Designing an antibody Fv against a DUF1330 domain-containing protein

The target is a DUF1330 domain-containing protein from Sphingomonadales.

Target sequence: MAAYFIASVTSHDDGWVADYQANVPPMVARFGGELICRSNQFERFEGEGAAPHYTVIIRFPAMADVQAFMACPDYAPFKVARIAGATSDIFAVAD

Starting Fv, numbered sequentially along each chain: VH: QVQLVESGGGLVKPGGSLRLSCAASGFTFSKNPVNWVRQAPGKGLEWVGRIIRVAKSVTTDHAAPVKGRFAISRDDSENTLYLQMNSLKTEDTAVYYCTTPIVVRHSGLFYLFPVWGQGTMVTVSS VL: DIQMTQSPSSLSASVGDRVTITCRAGQSVDIDVNWYQQKPGKAPKLLIYAADELDSGVPSRFSGSGSGTDFTLTISSLQREDFATYYCQQYWAFWSFGGGTKVEIK

This is the structural model for those sequences.
């Protein structure tokens, strides 16, 4: 069944963004991912932590597709660049 | 003040070669993806290819009709992008534009704002 | 590759008419859509970026709307200088353009 990839990002050095935006969406599409939401409208109802700058939700056909995307060697350099320039909280949930 | 200026267009016979240049000012190609887009006379806009940075190296992608015939490269010391066009066909006749997305942050989100050159004409005919 | 289906391919309208042009993406592109105006012999001119943000110096009669898969460019009161071809473009995954809409003034 579907899996939902959820990434909350706060960027403190935007130098990673141009290359990431140019390369990563085609990789997401390659593994069947479809953008559901990209929003800066964050509201915390319970729990702690600062609001992220934005959150992305991507639906994949299955959790295995999320795992394949995250492990893809082509993604690694963009992941490294994002981690260097941003603080991220990324997880996925199966439907 | 980001500006892009294409040059090197002209008349060439089928099977010939031509190299286009795109000179940039106000930003650095080495840190930004750059695209080539073309428009045949009386037709719509068509993406040709791009050059991007992946880690410490450079990667190019090309549209299927030009794959294997066109090559994109850059000279970071001159802040100039090139499109090498080989084995040209009459259907390659078009105005060629270079264009780059500039990242614009608006309300915490990132948007890609395109900057376009004015274009250079390539005519492939006998 | 994300297809952008633009309609209509052409239209005729009178000065003062409200004109709408639509693009449908083959999958969600969120708000990563630009709209361009192009007059014969000229480079494309950006009108709208990020689906609904008006570029500097573009007359306020132009507006964009939409998110996800369905996008609209609207000219609220067509003027003689608006005779042109209009293109949508997605930049979510690679780049692709709509087929264009030629606007002719009656």
């Amino acid at each position: 069944m579907a899996a939902y990839f959820i990434a909350s990002v706060t960027s403190h050095d935007d130098g990673w963004v141009a290359d990431y935006q140019a390369n990563v969406p085609p990789m997401v599409a390659r593994f069947g991912g479809e953008l559901i939401c990209r929003s800066n409208q964050f509201e915390r109802f319970e729990g702690e932590g600062a609001a992220p700058h934005y959150t992305v939700i991507i639906r994949f056909p299955a959790m295995a597709d999320v795992q394949a995307f995250m492990a893809c060697p082509d993604y690694a350099p963009f992941k490294v660049a994002r981690i260097a320039g941003a603080t991220s909280d990324i997880f996925a949930v199966a439907d | 003040q980001v500006q892009l200026v294409e040059s090197g267009g002209g008349l060439v016979k089928p099977g010939g070669s031509l190299r286009l240049s795109c000179a940039a000012s106000g930003f650095t190609f080495s840190k930004n993806p750059v695209n080539w887009v073309r428009q045949a006379p009386g037709k719509g806009l068509e993406w040709v290819g791009r050059i991007i940075r992946v880690a410490k190296s450079v990667t190019t992608d090309h549209a299927a009709p030009v794959k294997g015939r066109f090559a994109i490269s850059r000279d970071d010391s001159e802040n100039t992008l090139y499109l090498q066009m080989n084995s040209l066909k009459t259907e390659d006749t078009a105005v060629y534009y270079c264009t780059t997305p500039i990242v614009v942050r608006h309300s915490g989100l990132f948007y890609l704002f395109p900057v376009w050159g004015q274009g250079t004409m390539v005519t492939v005919s006998s | 590759d994300i297809q952008m289906t633009q309609s209509p391919s052409s239209l005729s309208a009178s000065v003062g008419d409200r004109v709408t042009i639509t693009c449908r993406a083959g999958q969600s592109v969120d708000i990563d859509v630009n709209w361009y105006q192009q007059k014969p012999g000229k480079a494309p001119k950006l009108l709208i970026y990020a689906a609904d943000e008006l570029d500097s110096g573009v007359p306020s009669r132009f507006s964009g709307s939409g998110s996800g898969t369905d996008f609209t460019l609207t000219i609220s009161s067509l003027q003689r200088e608006d005779f042109a071809t209009y293109y949508c473009q997605q930049y979510w995954a690679f780049w692709s353009f709509g087929g264009g809409t030629k606007v002719e003034i009656k």

All structures and outcomes here are a model's predictions, unverified by experiment.

Round 1. Should VH A55T/L109F with VL S28Y/D30E be considered a gain-of-binding variant?

Prediction: No, it loses binding. In the starting design, VH Ala55 grazes the target's Pro77, and VH Leu109 rests against its Arg38, Asn40 and Tyr54. VL Ser28 hydrogen-bonds to the target's Leu35 backbone, and VL Asp30 forms a salt bridge with its Arg38. The variant cannot be placed reliably, and no single edit can be blamed.

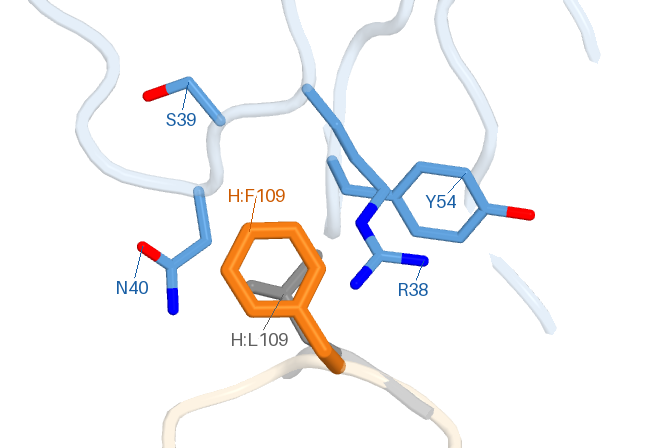
VH L109F (old side chain gray, new orange) near the target's Arg38, Asn40 and Tyr54 (blue). In every panel, a dashed line is a polar contact in that particular model; the discussion ignores those that don't recur across predictions.

Round 2. Will the target be bound less tightly after VH L109G?

Prediction: Yes, less tightly, and the pose is again uncertain. Glycine removes the side chain lying against the target's Arg38, Asn40 and Tyr54, and may also loosen CDR-H3.

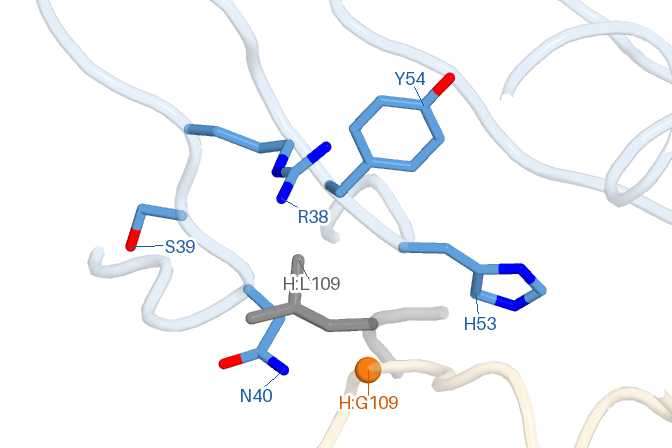
VH L109G near the target's Arg38, Asn40 and Tyr54.

Round 3. Following VL F94S, how does binding compare with the running best?

Prediction: It is comparable, so the starting design stays. Serine gives up the ring's contact with the target's Pro26, and VH Ile52 leaves the target's Asn23. Neither contact appears essential.

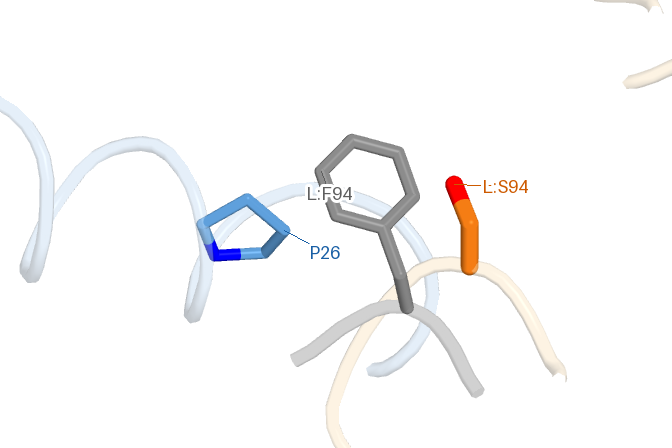
VL F94S near the target's Pro26.

Round 4. Is VH I52T an improvement on the running best?

Prediction: Yes, an improvement, and it is carried forward. In CDR-H2, isoleucine simply leans on the target's Asn23. Threonine keeps that contact and adds a hydrogen bond, probably because its hydroxyl suits the polar amide.

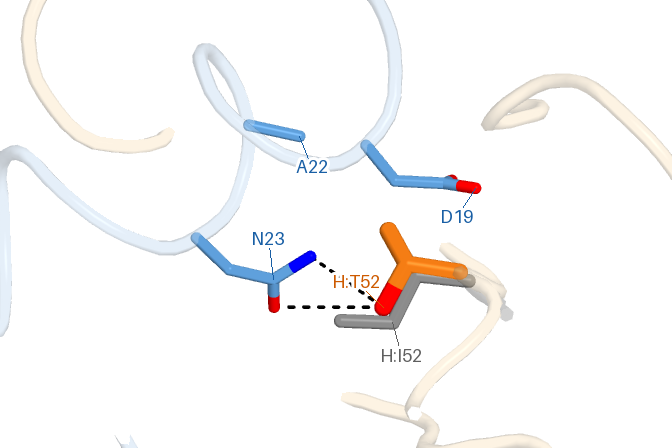
VH I52T near the target's Asp19, Ala22 and Asn23.

Round 5. Does VH R105Y count as a gain-of-binding variant?

Prediction: No, it loses binding. This CDR-H3 arginine forms a salt bridge with the target's Asp14 and a hydrogen bond with its His53. Tyrosine finds no lasting contact, which suggests that the site favors a long, positive side chain.

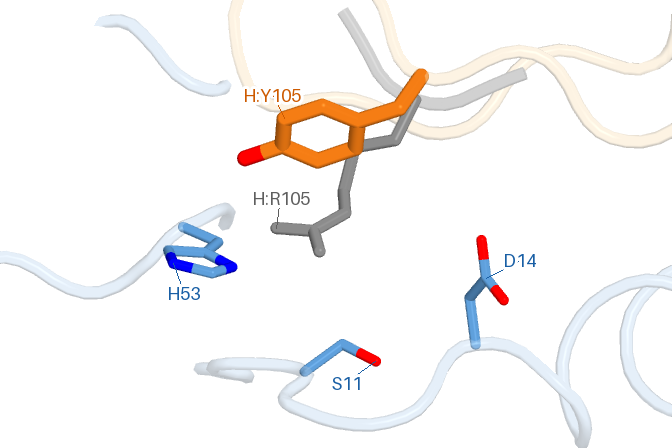
VH R105Y near the target's Asp14 and His53.

Round 6. Will the hold on the target weaken after VH F110L?

Prediction: No, it stays about as tight, and the edit is not kept. The phenylalanine meets the target's Ser11, Asp14, Trp16, Val17 and Tyr54, while leucine reaches only Asp14. Other CDR-H3 contacts may compensate: VH Val103 now touches the target's Asp14, and VH Arg105 hydrogen-bonds to its Ser11 backbone.

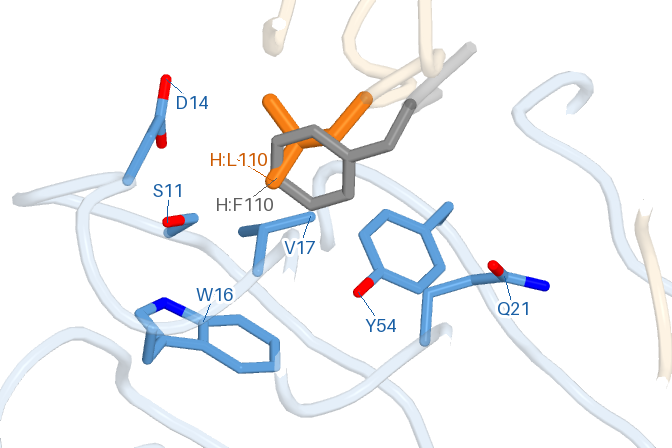
VH F110L near the target's Asp14, Val17 and Tyr54.

Round 7. With VH G108E/F110S and VL D30S/A93P, how does the binder compare with the running best?

Prediction: It binds worse. VH Glu108 gains hydrogen bonds to the target's His53, and VL Pro93 spreads over its Pro25, Pro26 and Ala29. However, VH Ser110 trades broad ring packing for a hydrogen bond to the target's Asp14, and VL positions 30 and 32 both lose their salt bridges to its Arg38. These losses may outweigh the gains, though the edits cannot be separated.

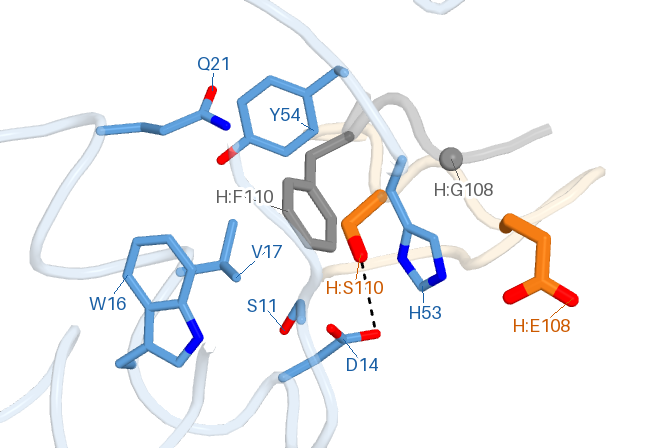
VH G108E/F110S near the target's Asp14, His53 and Tyr54.

Round 8. Would VH R50L improve on the running best?

Prediction: Yes, and it becomes the running best. Arginine hydrogen-bonds to the target's Ala22 backbone, whereas leucine only skims Ala22 and Asn23. Meanwhile VH Thr52 and Val54 gain contact with the target's Asp19, so the shorter side chain may let CDR-H2 sit better against this helix.

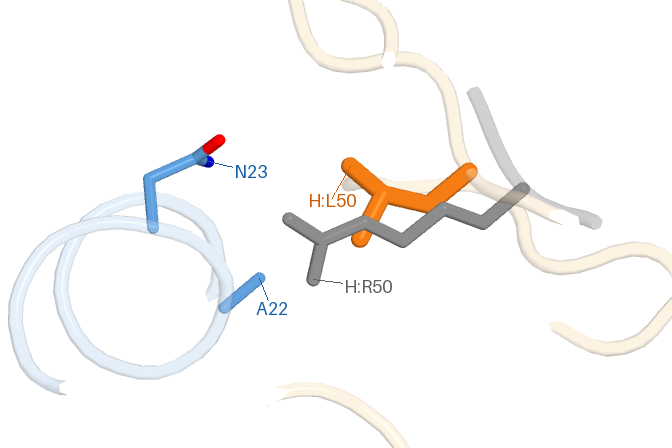
VH R50L near the target's Ala22 and Asn23.

Round 9. Should VH V54F be considered a gain-of-binding variant?

Prediction: No, it loses binding. Valine nestles against the target's Asp19, Pro77 and Phe78. Phenylalanine reaches Ala81 but gives up Phe78, so the smaller side chain seems the better fit.

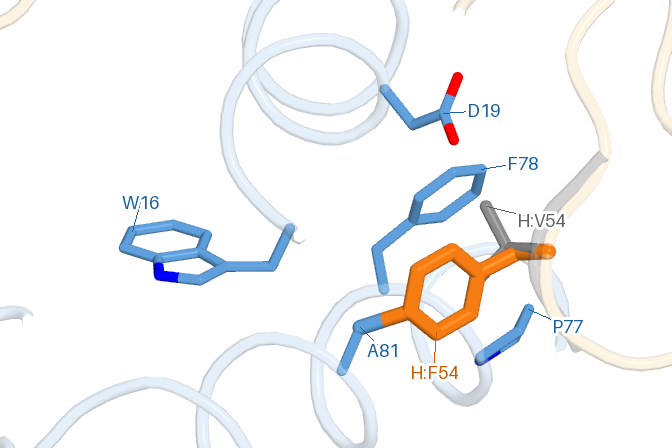
VH V54F near the target's Pro77, Phe78 and Ala81.

Round 10. Will the target be bound less tightly after VH P33S/R53T/R105K and VL D32Y?

Prediction: Yes, less tightly. VH Ser33 replaces proline's packing against the target's Ala18, Asp19 and Ala22 with a backbone hydrogen bond to Asp19, while VH position 53 stays marginal. VH Lys105 keeps the salt bridge to the target's Asp14 but not the hydrogen bonds to its Ser11 and His53. VL Tyr32 meets the target's Arg38 with a hydrogen bond instead of a salt bridge. Any of these could contribute.

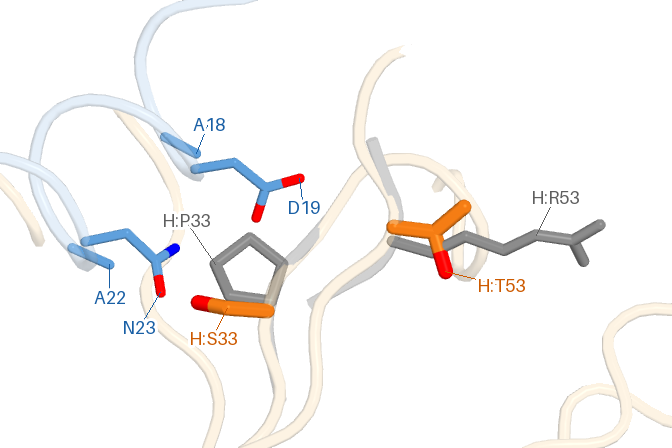
VH P33S/R53T near the target's Ala18, Asp19 and Ala22.

Round 11. Following VH L112I, how does binding compare with the running best?

Prediction: It is better, and the edit is kept. Leucine only brushes the target's Ala18 and Gln21, but isoleucine settles against Gln21, perhaps because it branches closer to the backbone. VL Tyr91 also gains a backbone hydrogen bond to that glutamine, and VH Leu50 closes on the target's Ala22.

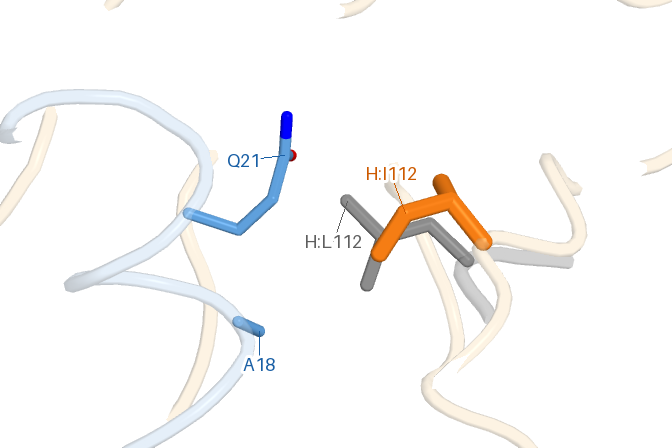
VH L112I near the target's Ala18 and Gln21.

Round 12. Is VH P33A an improvement on the running best?

Prediction: No, a large step backward. Like serine earlier, alanine makes a backbone hydrogen bond to the target's Asp19 but loses the packing along Ala18, Asp19 and Ala22. VH Leu50 and Thr52 lose packing too, suggesting that this CDR-H1 proline helps seat its neighbors.

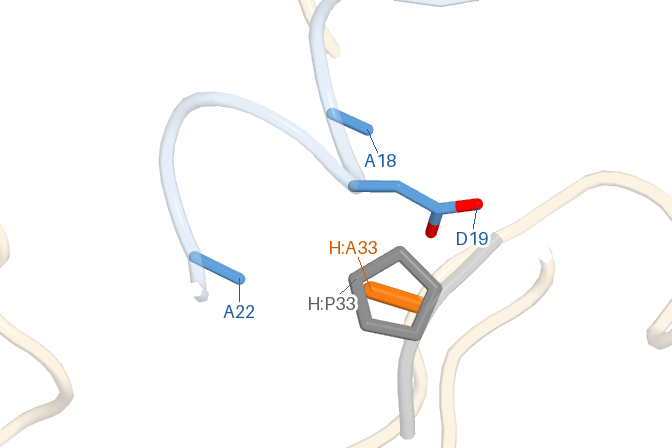
VH P33A near the target's Ala18, Asp19 and Ala22.

Round 13. Does VH L50W/T52V/G108F/I112Q count as a gain-of-binding variant?

Prediction: No, it loses binding. VH Trp50 extends to the target's Pro26, and VH Phe108 meets its His53. But VH Val52 cannot hydrogen-bond to the target's Asn23, and VH Gln112 hardly reaches its Gln21. Undoing these earlier gains is a plausible cause, though neither edit is isolated.

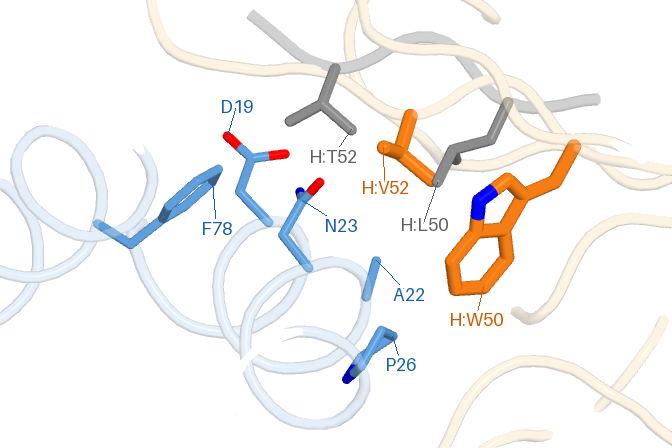
VH L50W/T52V near the target's Ala22, Asn23 and Pro26.

Round 14. Will the hold on the target weaken after VH T59Q/S107H and VL I31W/D32E?

Prediction: Yes, greatly. VH Gln59 gains contact with the target's Phe78, and VH His107 retains the backbone hydrogen bond to its Asn40. VL Trp31 presses on the target's Arg38, while VL Glu32 keeps that salt bridge and adds a hydrogen bond to its Gln21. VH Thr52 loses the target's Asp19 and Phe78, but the contacts do not explain so large a drop.

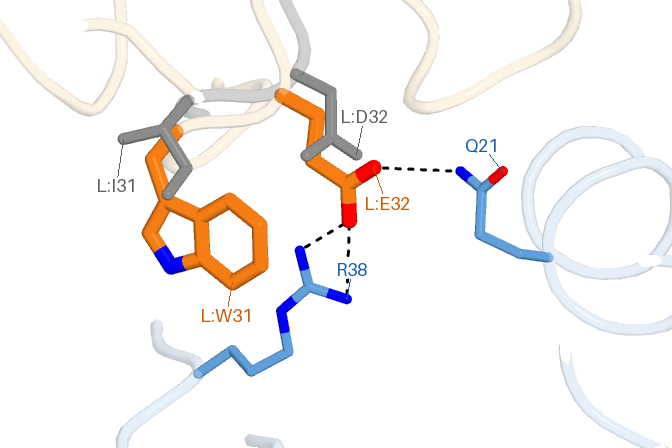
VL I31W/D32E near the target's Gln21 and Arg38.

Round 15. Following VH L50R, how does the binder compare with the running best?

Prediction: It binds worse. The restored arginine hydrogen-bonds to the target's Ala22 backbone and Asn23, and VH Arg53 gains a salt bridge to its Asp19. Yet VH Thr52 and Val54 lose their packing against that aspartate. This mirrors round 8 and suggests that close fit matters more here than extra polar bonds.

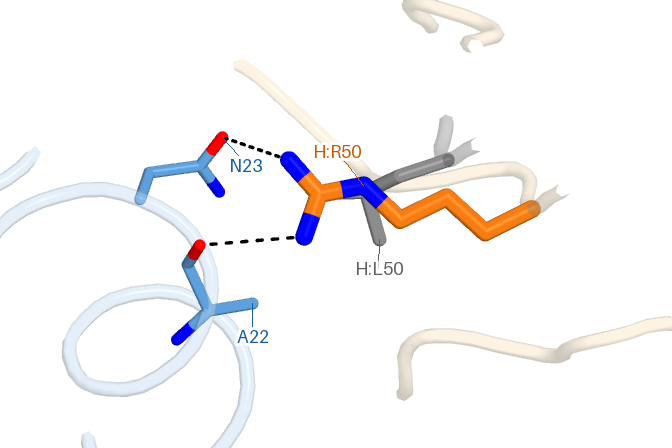
VH L50R near the target's Ala22 and Asn23.

Round 16. Would VL A93P improve on the running best?

Prediction: No, it is a large step backward. The CDR-L3 alanine touches the target's Pro26, but with proline no dependable pose emerges. Proline may constrain the loop unfavorably, although it did find contacts in the different setting of round 7.

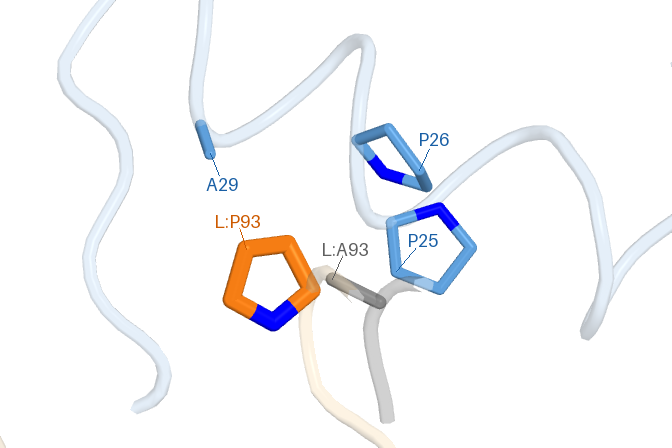
VL A93P near the target's Pro25, Pro26 and Ala29.

Round 17. Should VH R53N/P101Y/V103L with VL D30S be considered a gain-of-binding variant?

Prediction: Yes, it gains binding and is carried forward. Where proline hardly touches the target's Ala18, VH Tyr101 hydrogen-bonds to its backbone. VH Leu103 covers the target's Val17 and Ala18 as valine does, and VH Asn53 remains peripheral. VL Ser30 stays against the target's Arg38 but gives up the salt bridge. The new hydrogen bond may help, but the credit belongs to the set.

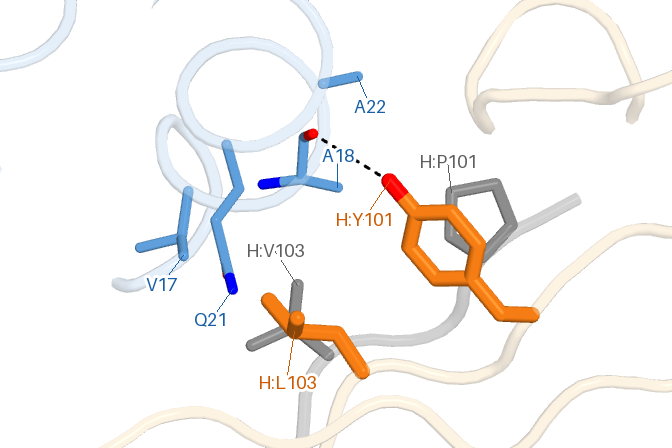
VH P101Y/V103L near the target's Val17 and Ala18.

This is the best design overall, carrying VH R50L/I52T/R53N/P101Y/V103L/L112I and VL D30S. It is predicted to bind far better than the start, with a confidently modelled interface.

Final Fv: VH: QVQLVESGGGLVKPGGSLRLSCAASGFTFSKNPVNWVRQAPGKGLEWVGLITNVAKSVTTDHAAPVKGRFAISRDDSENTLYLQMNSLKTEDTAVYYCTTYILVRHSGLFYIFPVWGQGTMVTVSS VL: DIQMTQSPSSLSASVGDRVTITCRAGQSVSIDVNWYQQKPGKAPKLLIYAADELDSGVPSRFSGSGSGTDFTLTISSLQREDFATYYCQQYWAFWSFGGGTKVEIK

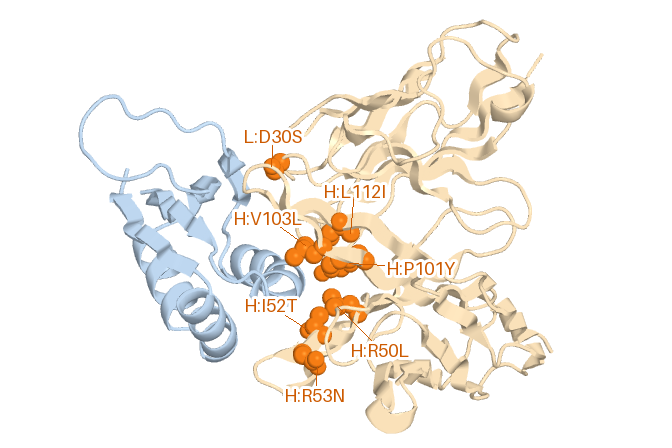
The final complex, with the target pale blue, the binder pale orange and side chains that differ from the start as orange spheres.

What does this target want from a binder?

Along the target's helix from Val17 to Asn23, the predictions favor a close fit: proline at VH 33, leucine rather than arginine at VH 50, isoleucine at VH 112, and threonine at VH 52 to hydrogen-bond with Asn23. VH Tyr101 and Leu103 also sit here, though they are supported only as part of a group. Beside the target's Pro77 and Phe78, compact VH Val54 is preferred.

Elsewhere, the predictions favor VH Arg105 for the target's Asp14 and His53, and VH Leu109 against its Arg38, Asn40 and Tyr54. The salt bridge from VL Asp32 to the target's Arg38 persists, while the one from VL position 30 appears dispensable. VH 110 tolerates leucine, and VL 94 serine.

The predictions argue against alanine at VH 33, phenylalanine at VH 54, tyrosine at VH 105, glycine at VH 109 and proline at VL 93. They also caution that extra bulk or hydrogen bonds need not help, particularly when neighboring residues lose their packing.